A phenylalanine on a helix, flanked by other aromatic side chains and by arginines, marked the binding site on holo-[acyl-carrier-protein] synthase from Thermodesulfobacteriales. The binder was a nanobody. All complexes were modeled, so structures and binding outcomes alike were predictions, not measurements.

Target sequence: MLVGVGVDLVAVERVARLWKRYGKRFLRFFAEEEVAYARSRARGAEALAGAWAAKEALGKALGTGLSGFSPREVALVRRENGAPELRLSGRVARILEERKARAWVSLTHEAGVAAAVVILERS

Starting nanobody: QVQLVESGGGSVQAGGSLRLSCAASGNTSRILMMGWFRQAPGKEREGVAALNVVWGSTYYADSVKGRFTVSLDNAKNTVYLQMNSLKPEDTALYYCAAANDPSGYGLLRPEDVDYWGQGTQVTVSA

A model of the two together, with the target as the first chain:
């Protein structure tokens, strides 16, 4: 049963500008795996924009935003086949467990924008 | 050490507007979130609005959504609270708040606040 859906768009240029301006302070919003993935890419800012869009999309799918949660509790990671997946931890993981929900994510990039959709499914 | 100085409080009639300012000084380089709390007499201090100073995301209490806008002037290290369509129930002492490493997104929780301002009074008459 679908119990939530969220979508978000993030401009890649905005992420690039924030990363350049704030450096490590900006990267503190991301899990170490997300930062490592972005650093391995020719277009690292695009990777971080996707990760941020996924975090915001999950917050929208929950209906509450991510108020009271660290952004690192929602990490965009890659499966062995390269497909995006959300790894949830901390308070976010407990909320999903209490709701008996699983999060699904899909990403795309076009025209300098990263887009993410998150769907919450309860069994 | 960080100092927060609020200004812009005062009295207005219901339906009016006020703009609060909070100037931050000192070692502000570690601040990630700034925001506003308010406290009416006999009530607990409550979060009103917050802003992530790096990402620029804004967050609002349900009671003020659509009426209040928080914004940041990075060049002046100043956060603003534009309050429109004011109601008598908005009457309170308004506090600026800053946090170096809050536990999450959204409105600041009092336990996450590292620095408080002294407060500025807002009074809205019927």
């Amino acid at each position: 049963m679908l119990v939530g859906v969220g979508v978000d768009l993030v401009a890649v240029e905005r992420v690039a500008r924030l990363w350049k301006r704030y450096g490590k302070r900006f990267l503190r919003f991301f899990a170490e795996e997300e930062v490592a993935y972005a650093r391995s890419r020719a277009r690292g800012a695009e990777a971080l924009a996707g990760a941020w869009a996924a975090k915001e999309a999950l917050g929208k799918a929950l209906g509450t935003g991510l108020s009271g949660f660290s952004p690192r509790e929602v990490a965009l990671v890659r499966r062995e086949n390269g497909a995006p997946e959300l790894r949830l931890s901390g308070r976010v993981a407990r909320i999903l467990e209490e709701r008996k929900a699983r999060a699904w994510v899909s990403l795309t990039h076009e025209a300098g924008v990263a887009a993410a959709v998150v769907i919450l499914e309860r069994s | 050490q960080v100092q927060l100085v609020e200004s812009g409080g005062g009295s207005v009639q219901a339906g009016g507007s006020l703009r609060l300012s909070c100037a931050a000084s000192g070692n502000t380089s570690r601040i990630l979130m700034m925001g506003w709390f308010r406290q009416a007499p006999g009530k607990e201090r409550e979060g009103v609005a917050a802003l992530n100073v790096v990402w620029g995301s804004t967050y609002y209490a349900d009671s003020v959504k659509g009426r209040f806008t928080v914004s940041l002037d990075n060049a002046k290290n100043t956060v603003y609270l534009q309050m429109n369509s004011l109601k008598p129930e908005d009457t309170a002492l308004y506090y600026c708040a800053a946090a170096n490493d809050p536990s999450g997104y959204g409105l600041l929780r009092p336990e996450d606040v590292d620095y408080w301002g002294q407060g500025t009074q807002v009074t809205v008459s019927a």

Numbering ran sequentially along each chain, not by an antibody scheme. Every replacement was in the binder's loops, CDR1 to CDR3.

## Trial 1

The starting design received serine in place of Arg30 (CDR1), proline in place of Asn52 (CDR2) and glycine in place of Tyr105 (CDR3). Arg30 had grazed target Arg25, and Asn52 had rested on target Phe29. Tyr105 had lain against target Leu66 and Pro71, with backbone hydrogen bonds to Gly68 and Phe69. Predicted binding was reduced. No reliable pose emerged; losing the ring or stiffening CDR2 may have contributed.

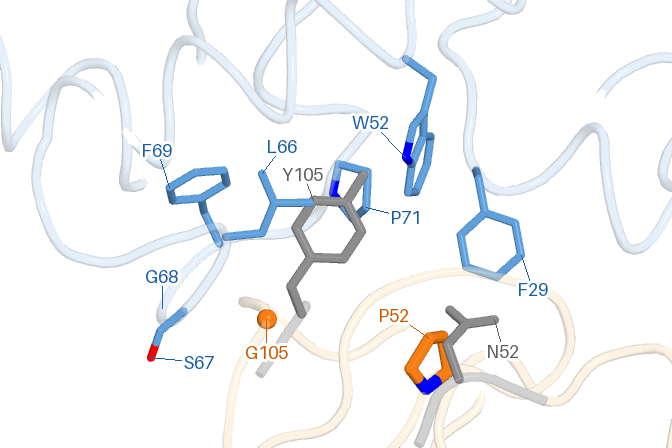
Glycine in place of Tyr105 and proline in place of Asn52 (old side chains gray, new orange), with target Phe29, Leu66 and Pro71 (blue). These views use one predicted model apiece and draw its polar contacts as dashes; the text follows the consensus of the predictions, so the two can differ.

## Trial 2

Glutamine in place of Val54 (CDR2) accompanied methionine in place of Tyr105. The valine had nestled among target Tyr22, Phe26 and Phe29. The pair was predicted to weaken binding. Its placement was uncertain, but an amide plausibly suited that aromatic patch poorly.

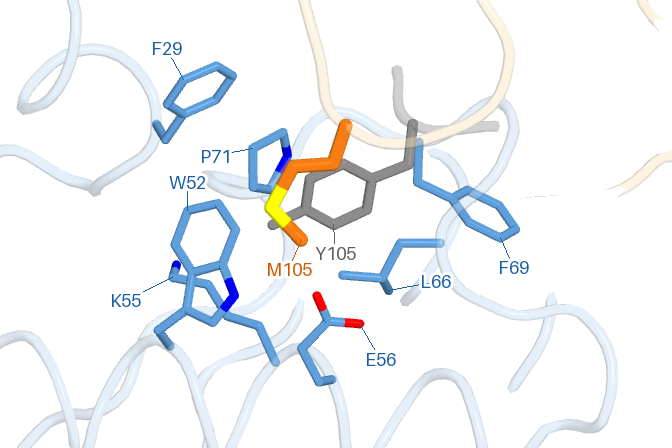
Methionine in place of Tyr105, with target Trp52, Leu66 and Pro71.

## Trial 3

This trial combined threonine in place of Val54 with, in CDR3, histidine in place of Asn100 and aspartate in place of Gly106. Asn100 had lacked a steady partner, and Gly106 had skimmed target Ser67. Predicted binding fell, with no dependable pose. A hydroxyl among the aromatic rings was one possible cost.

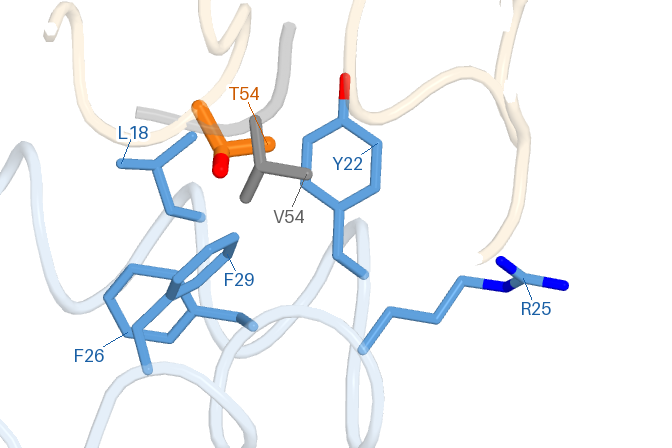
Threonine in place of Val54, with target Tyr22, Phe26 and Phe29.

## Trial 4

Glycine went in place of Leu32 (CDR1), which had leaned on target Phe29, and valine in place of Gly56 (CDR2), which had brushed target Arg14. Predicted binding was reduced. The pose was unresolved, though removing leucine probably sacrificed hydrophobic packing.

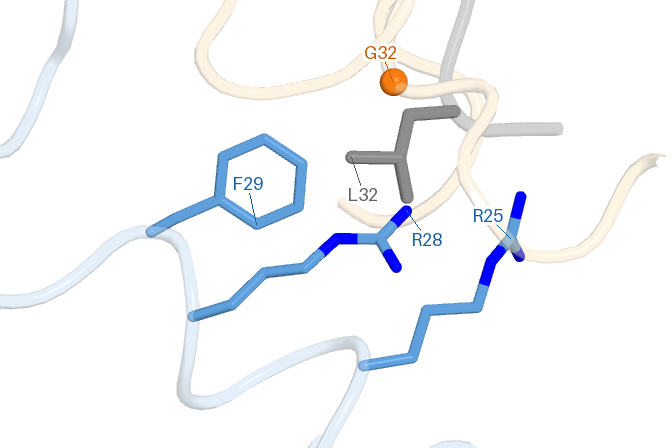
Glycine in place of Leu32, with target Arg25, Arg28 and Phe29.

## Trial 5

Leucine in place of Ile31, a CDR1 residue just reaching target Arg25, came with asparagine in place of Val54 at the aromatic patch. The combination was predicted to weaken binding and gave no trustworthy pose. Polarity at binder position 54 was again a suspect, although never tested alone.

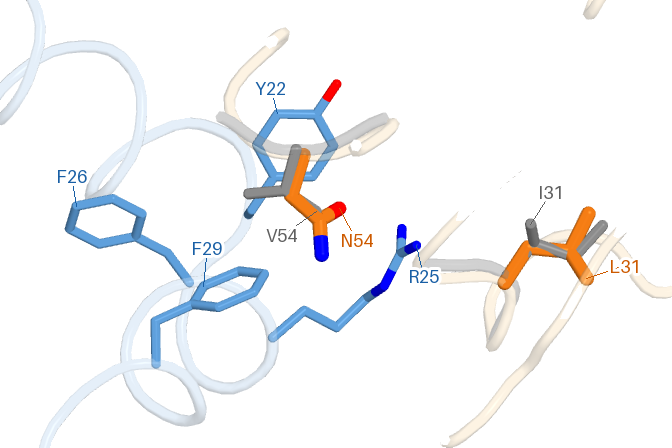
Asparagine in place of Val54 and leucine in place of Ile31, overlaid on the earlier pose, with target Arg25 and Phe26.

## Trial 6

The replacements were aspartate in place of Trp55 (CDR2) and leucine in place of Gly104 (CDR3). Trp55 had met target Phe26 and Trp52, its backbone hydrogen-bonding to Arg14; Gly104 had grazed target Phe69 and Ser70. Predicted binding declined. No clear pose formed, perhaps because a carboxylate was costly to bury among rings.

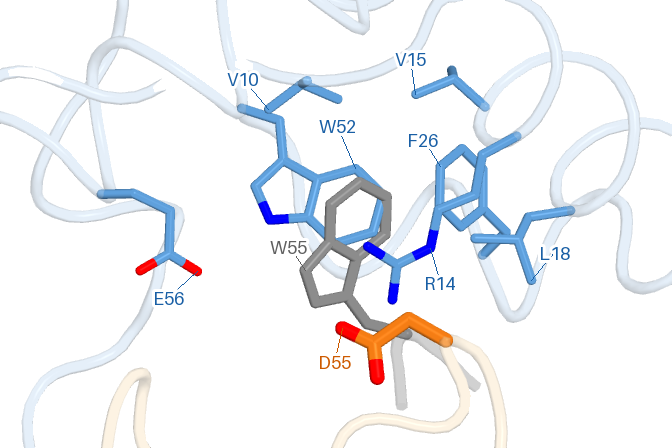
Aspartate in place of Trp55, with target Arg14, Phe26 and Trp52.

## Trial 7

Glutamate in place of Ile31, beside target Arg25, was paired with leucine in place of Trp55, against target Phe26 and Trp52. Predicted binding was essentially unchanged, and the starting design remained the running best. Leu55 kept the tryptophan's contacts and added target Phe29, suggesting that another hydrophobe could serve. The backbones of binder Glu31 and Asn100 bonded to target Arg25 and Arg28, respectively.

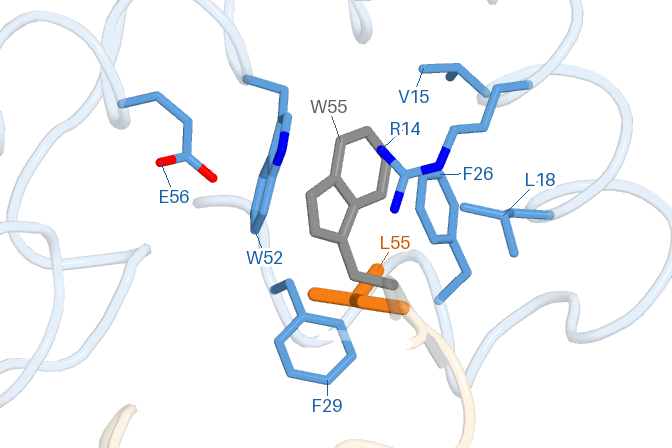
Leucine in place of Trp55, with target Phe26, Phe29 and Trp52.

## Trial 8

CDR3 received glycine in place of Asp101, the salt-bridge partner of target Arg28, and tyrosine in place of Gly104, near target Phe69. Predicted binding was reduced. With no settled pose, charge loss and crowding both remained possible causes.

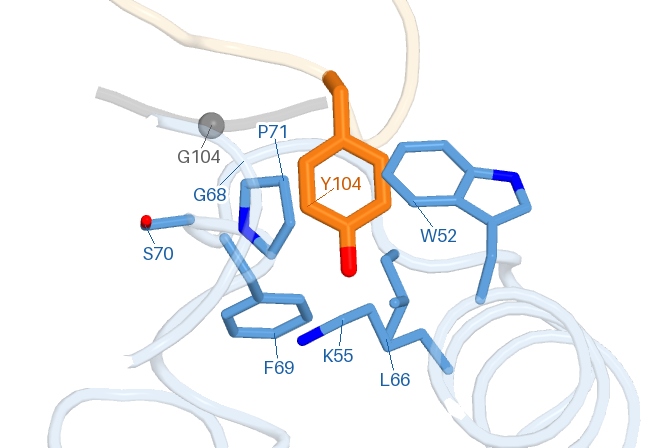
Tyrosine in place of Gly104, overlaid on the earlier pose, with target Phe69, Ser70 and Pro71.

## Trial 9

Serine in place of Arg30, at the edge of target Arg25, joined glutamate in place of Asp101, which had paired with target Arg28. Predicted binding was greatly improved, and this became the running best. Glu101 kept the salt bridge, while Ser30 only brushed that arginine. Binder Leu32 and the Asn100 backbone also engaged target Arg28, and binder Pro102 reached target Phe29. A longer acid, less positive charge near the arginines, or both may have helped.

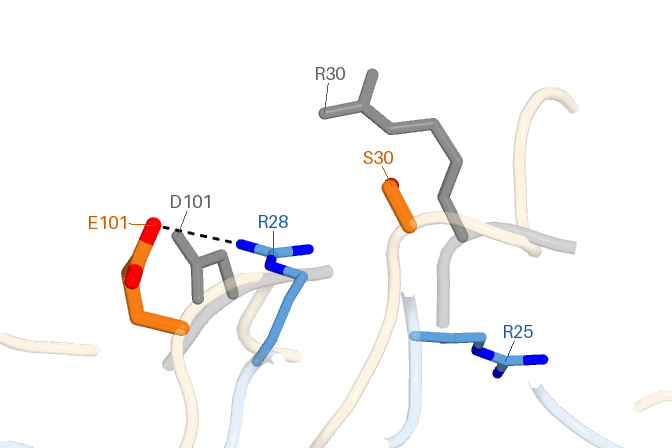
Glutamate in place of Asp101 and serine in place of Arg30, with target Arg25 and Arg28.

## Trial 10

Serine went in place of Thr28 (CDR1), which had grazed target Arg25, and phenylalanine in place of both Trp55 and Tyr105. In the running best, Trp55 filled a pocket of target Arg14, Val15, Leu18, Phe26, Phe29, Phe30 and Trp52, while Tyr105 touched target Gly59 and Phe69. The set was predicted to weaken binding. Phe105 reached target Trp52 and Pro71, but Phe55 covered less of its pocket and binder Leu107 lost a backbone bond to target Gly68. Either loss could have mattered.

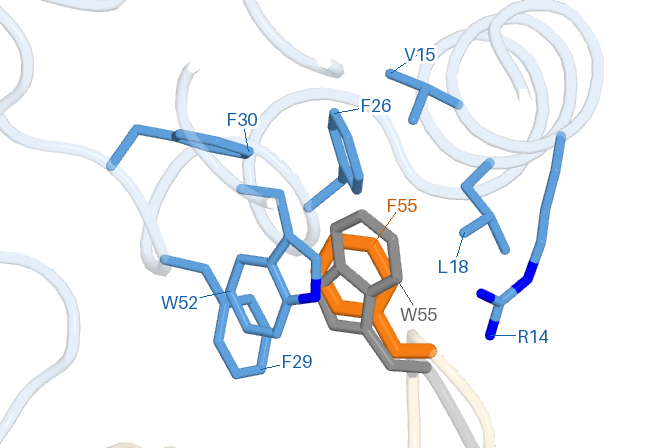
Phenylalanine in place of Trp55, with target Val15, Leu18 and Phe30.

## Trial 11

Phenylalanine again went in place of Trp55 and Tyr105, now with proline in place of Gly104, whose backbone had bonded to target Phe69. Predicted binding dropped sharply, leaving no credible pose. Proline restricts the backbone and cannot donate a hydrogen bond, which may have disturbed this version of CDR3.

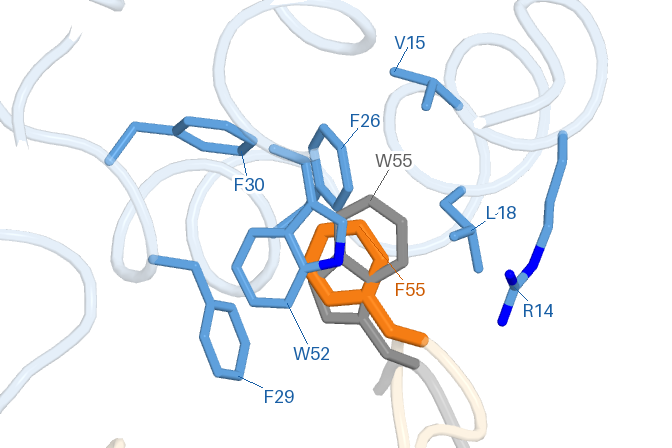
Phenylalanine in place of Trp55, with target Phe26, Phe29 and Trp52.

## Trial 12

Aspartate in place of Asn52, on target Phe29, accompanied threonine in place of Glu101, the partner of target Arg28. Predicted binding was reduced. Asp52 still touched Phe29, but Thr101 found no stable contact and other CDR3 contacts rearranged. The missing salt bridge was a likely contributor.

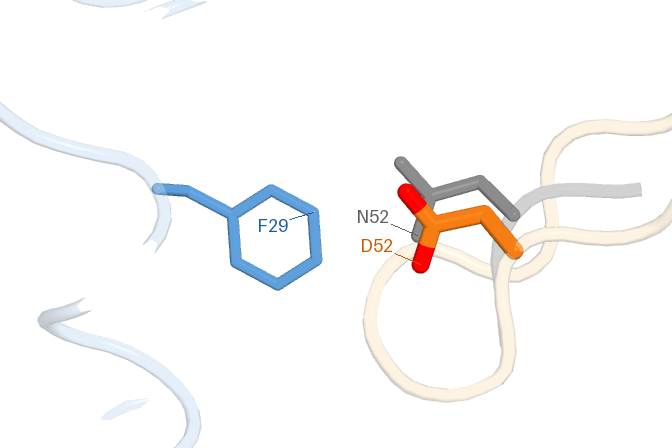
Aspartate in place of Asn52, with target Phe29.

## Trial 13

Tyrosine went in place of Leu32, which had contacted target Arg25, Arg28 and Phe29, and lysine in place of Tyr105, against target Gly59 and Phe69. Together they were predicted to weaken binding. Tyr32 kept the packing and bonded to the Arg25 backbone. Lys105 met target Glu56 but approached target Lys60, suggesting repulsion, and binder Asn100 and Leu107 lost their backbone bonds.

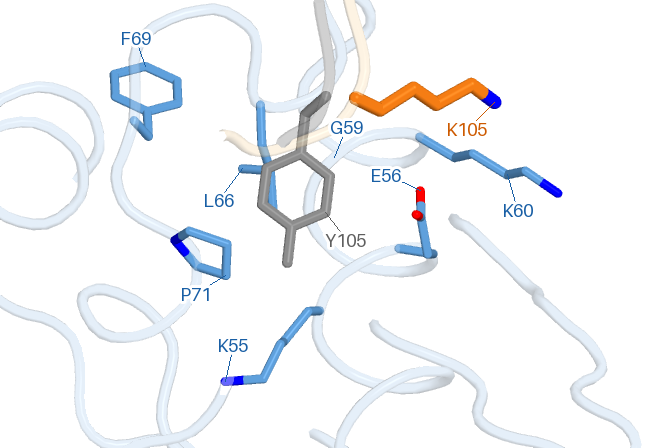
Lysine in place of Tyr105, with target Glu56, Lys60 and Leu66.

## Trial 14

Threonine in place of Asn100, whose backbone had bonded to target Arg28, came with phenylalanine in place of Tyr105, beside target Gly59 and Phe69. Predicted binding was improved, and both were carried forward. Thr100 retained the bond, and Phe105 settled against target Trp52, Lys55, Glu56 and Pro71. Better burial of a ring without a hydroxyl may have outweighed the contacts lost by binder Gly104 and Arg109, though neither replacement was isolated.

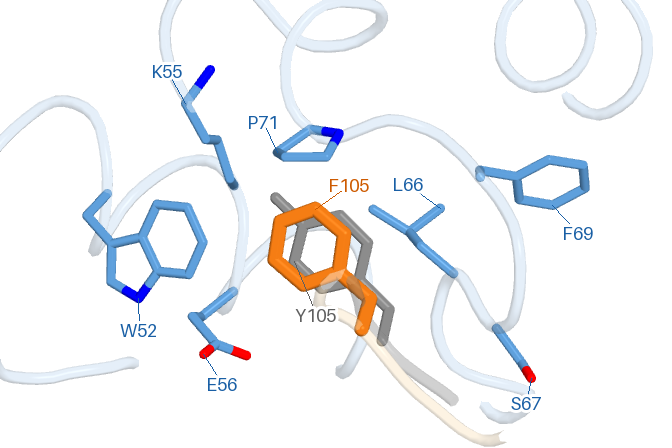
Phenylalanine in place of Tyr105, with target Trp52, Lys55, Glu56 and Pro71.

## Trial 15

Phenylalanine in place of the pocket-filling Trp55 was combined with threonine in place of Ser103 and proline in place of Gly104. Ser103 had rested on target Gly68, and Gly104 had skimmed target Phe69 and Pro71. The trio was predicted to strengthen binding and entered the running best.

Pro104 lay against target Ser67, Phe69 and Ser70, and binder Phe105 gained target Phe29 and a backbone bond to Leu66. Thr103 made little contact, and Phe55 touched less than tryptophan had. Every replacement from trial 11 was now present, so the threonine at binder position 100, 103 or both apparently changed how they fitted.

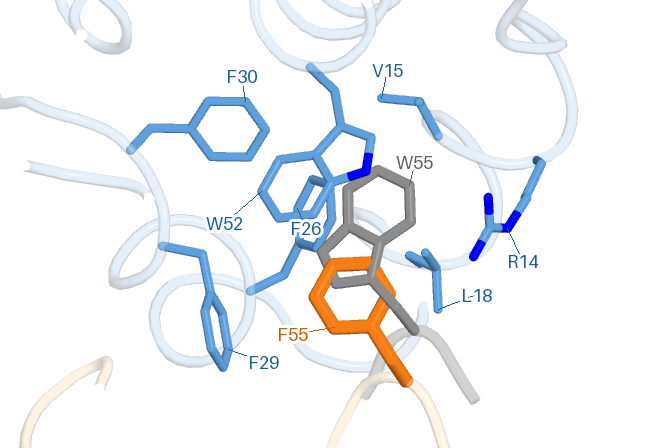
Phenylalanine in place of Trp55, with target Leu18, Phe26, Phe29 and Trp52.

## Trial 16

This trial put glycine in place of Ser29 (CDR1), valine in place of Thr100 and tryptophan in place of Phe105. The first two had made backbone bonds to target Arg25 and Arg28, respectively; Phe105 had contacted target Phe29, Trp52, Leu66 and Pro71. Predicted binding was greatly reduced. Trp105 made extensive contacts, including a hydrogen bond to target Glu56, but the pose shifted and both arginine bonds disappeared. The larger ring may have displaced the binder, or glycine may have loosened CDR1.

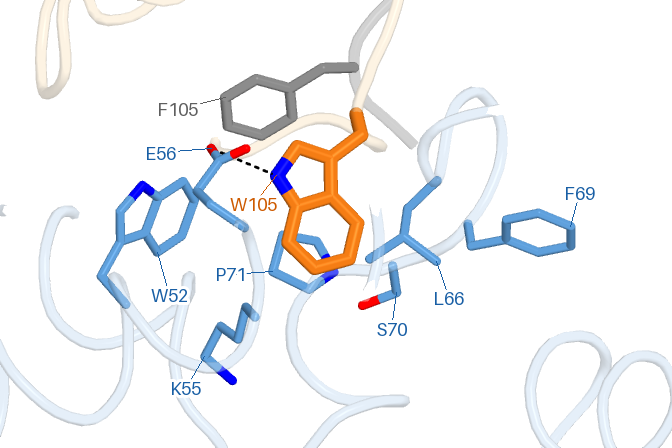
Tryptophan in place of Phe105, with target Trp52, Glu56 and Phe69.

## What the predictions favored

The trial 15 design was best overall, with predicted binding far above the start. It carried Ser30, Phe55, Thr100, Glu101, Thr103, Pro104 and Phe105.

Final nanobody: QVQLVESGGGSVQAGGSLRLSCAASGNTSSILMMGWFRQAPGKEREGVAALNVVFGSTYYADSVKGRFTVSLDNAKNTVYLQMNSLKPEDTALYYCAAATEPTPFGLLRPEDVDYWGQGTQVTVSA

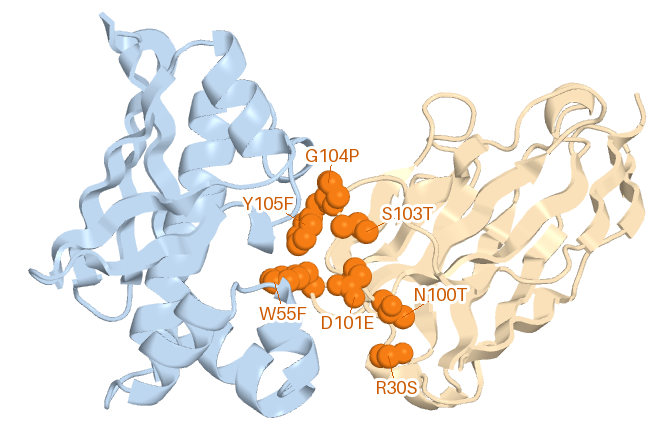
The final complex, target pale blue and binder pale orange, with side chains differing from the start as orange spheres.

The predictions favored surrounding target Phe29 with nonpolar binder side chains: leucine at 32, valine at 54, a sizable hydrophobe at 55, proline at 102 and phenylalanine at 105. Polar contacts ringed this core. The CDR1 backbone bonded to target Arg25, the Thr100 backbone to target Arg28, and Glu101 paired with target Arg28 and Arg72. Binder Pro104 was favored only alongside Thr100 and Thr103.

Disfavored designs had polar residues at binder position 54, charges at 55 or 105, glycine at 32, no acid at 101, or tryptophan at 105. Because replacements always came in groups, each preference remained an inference.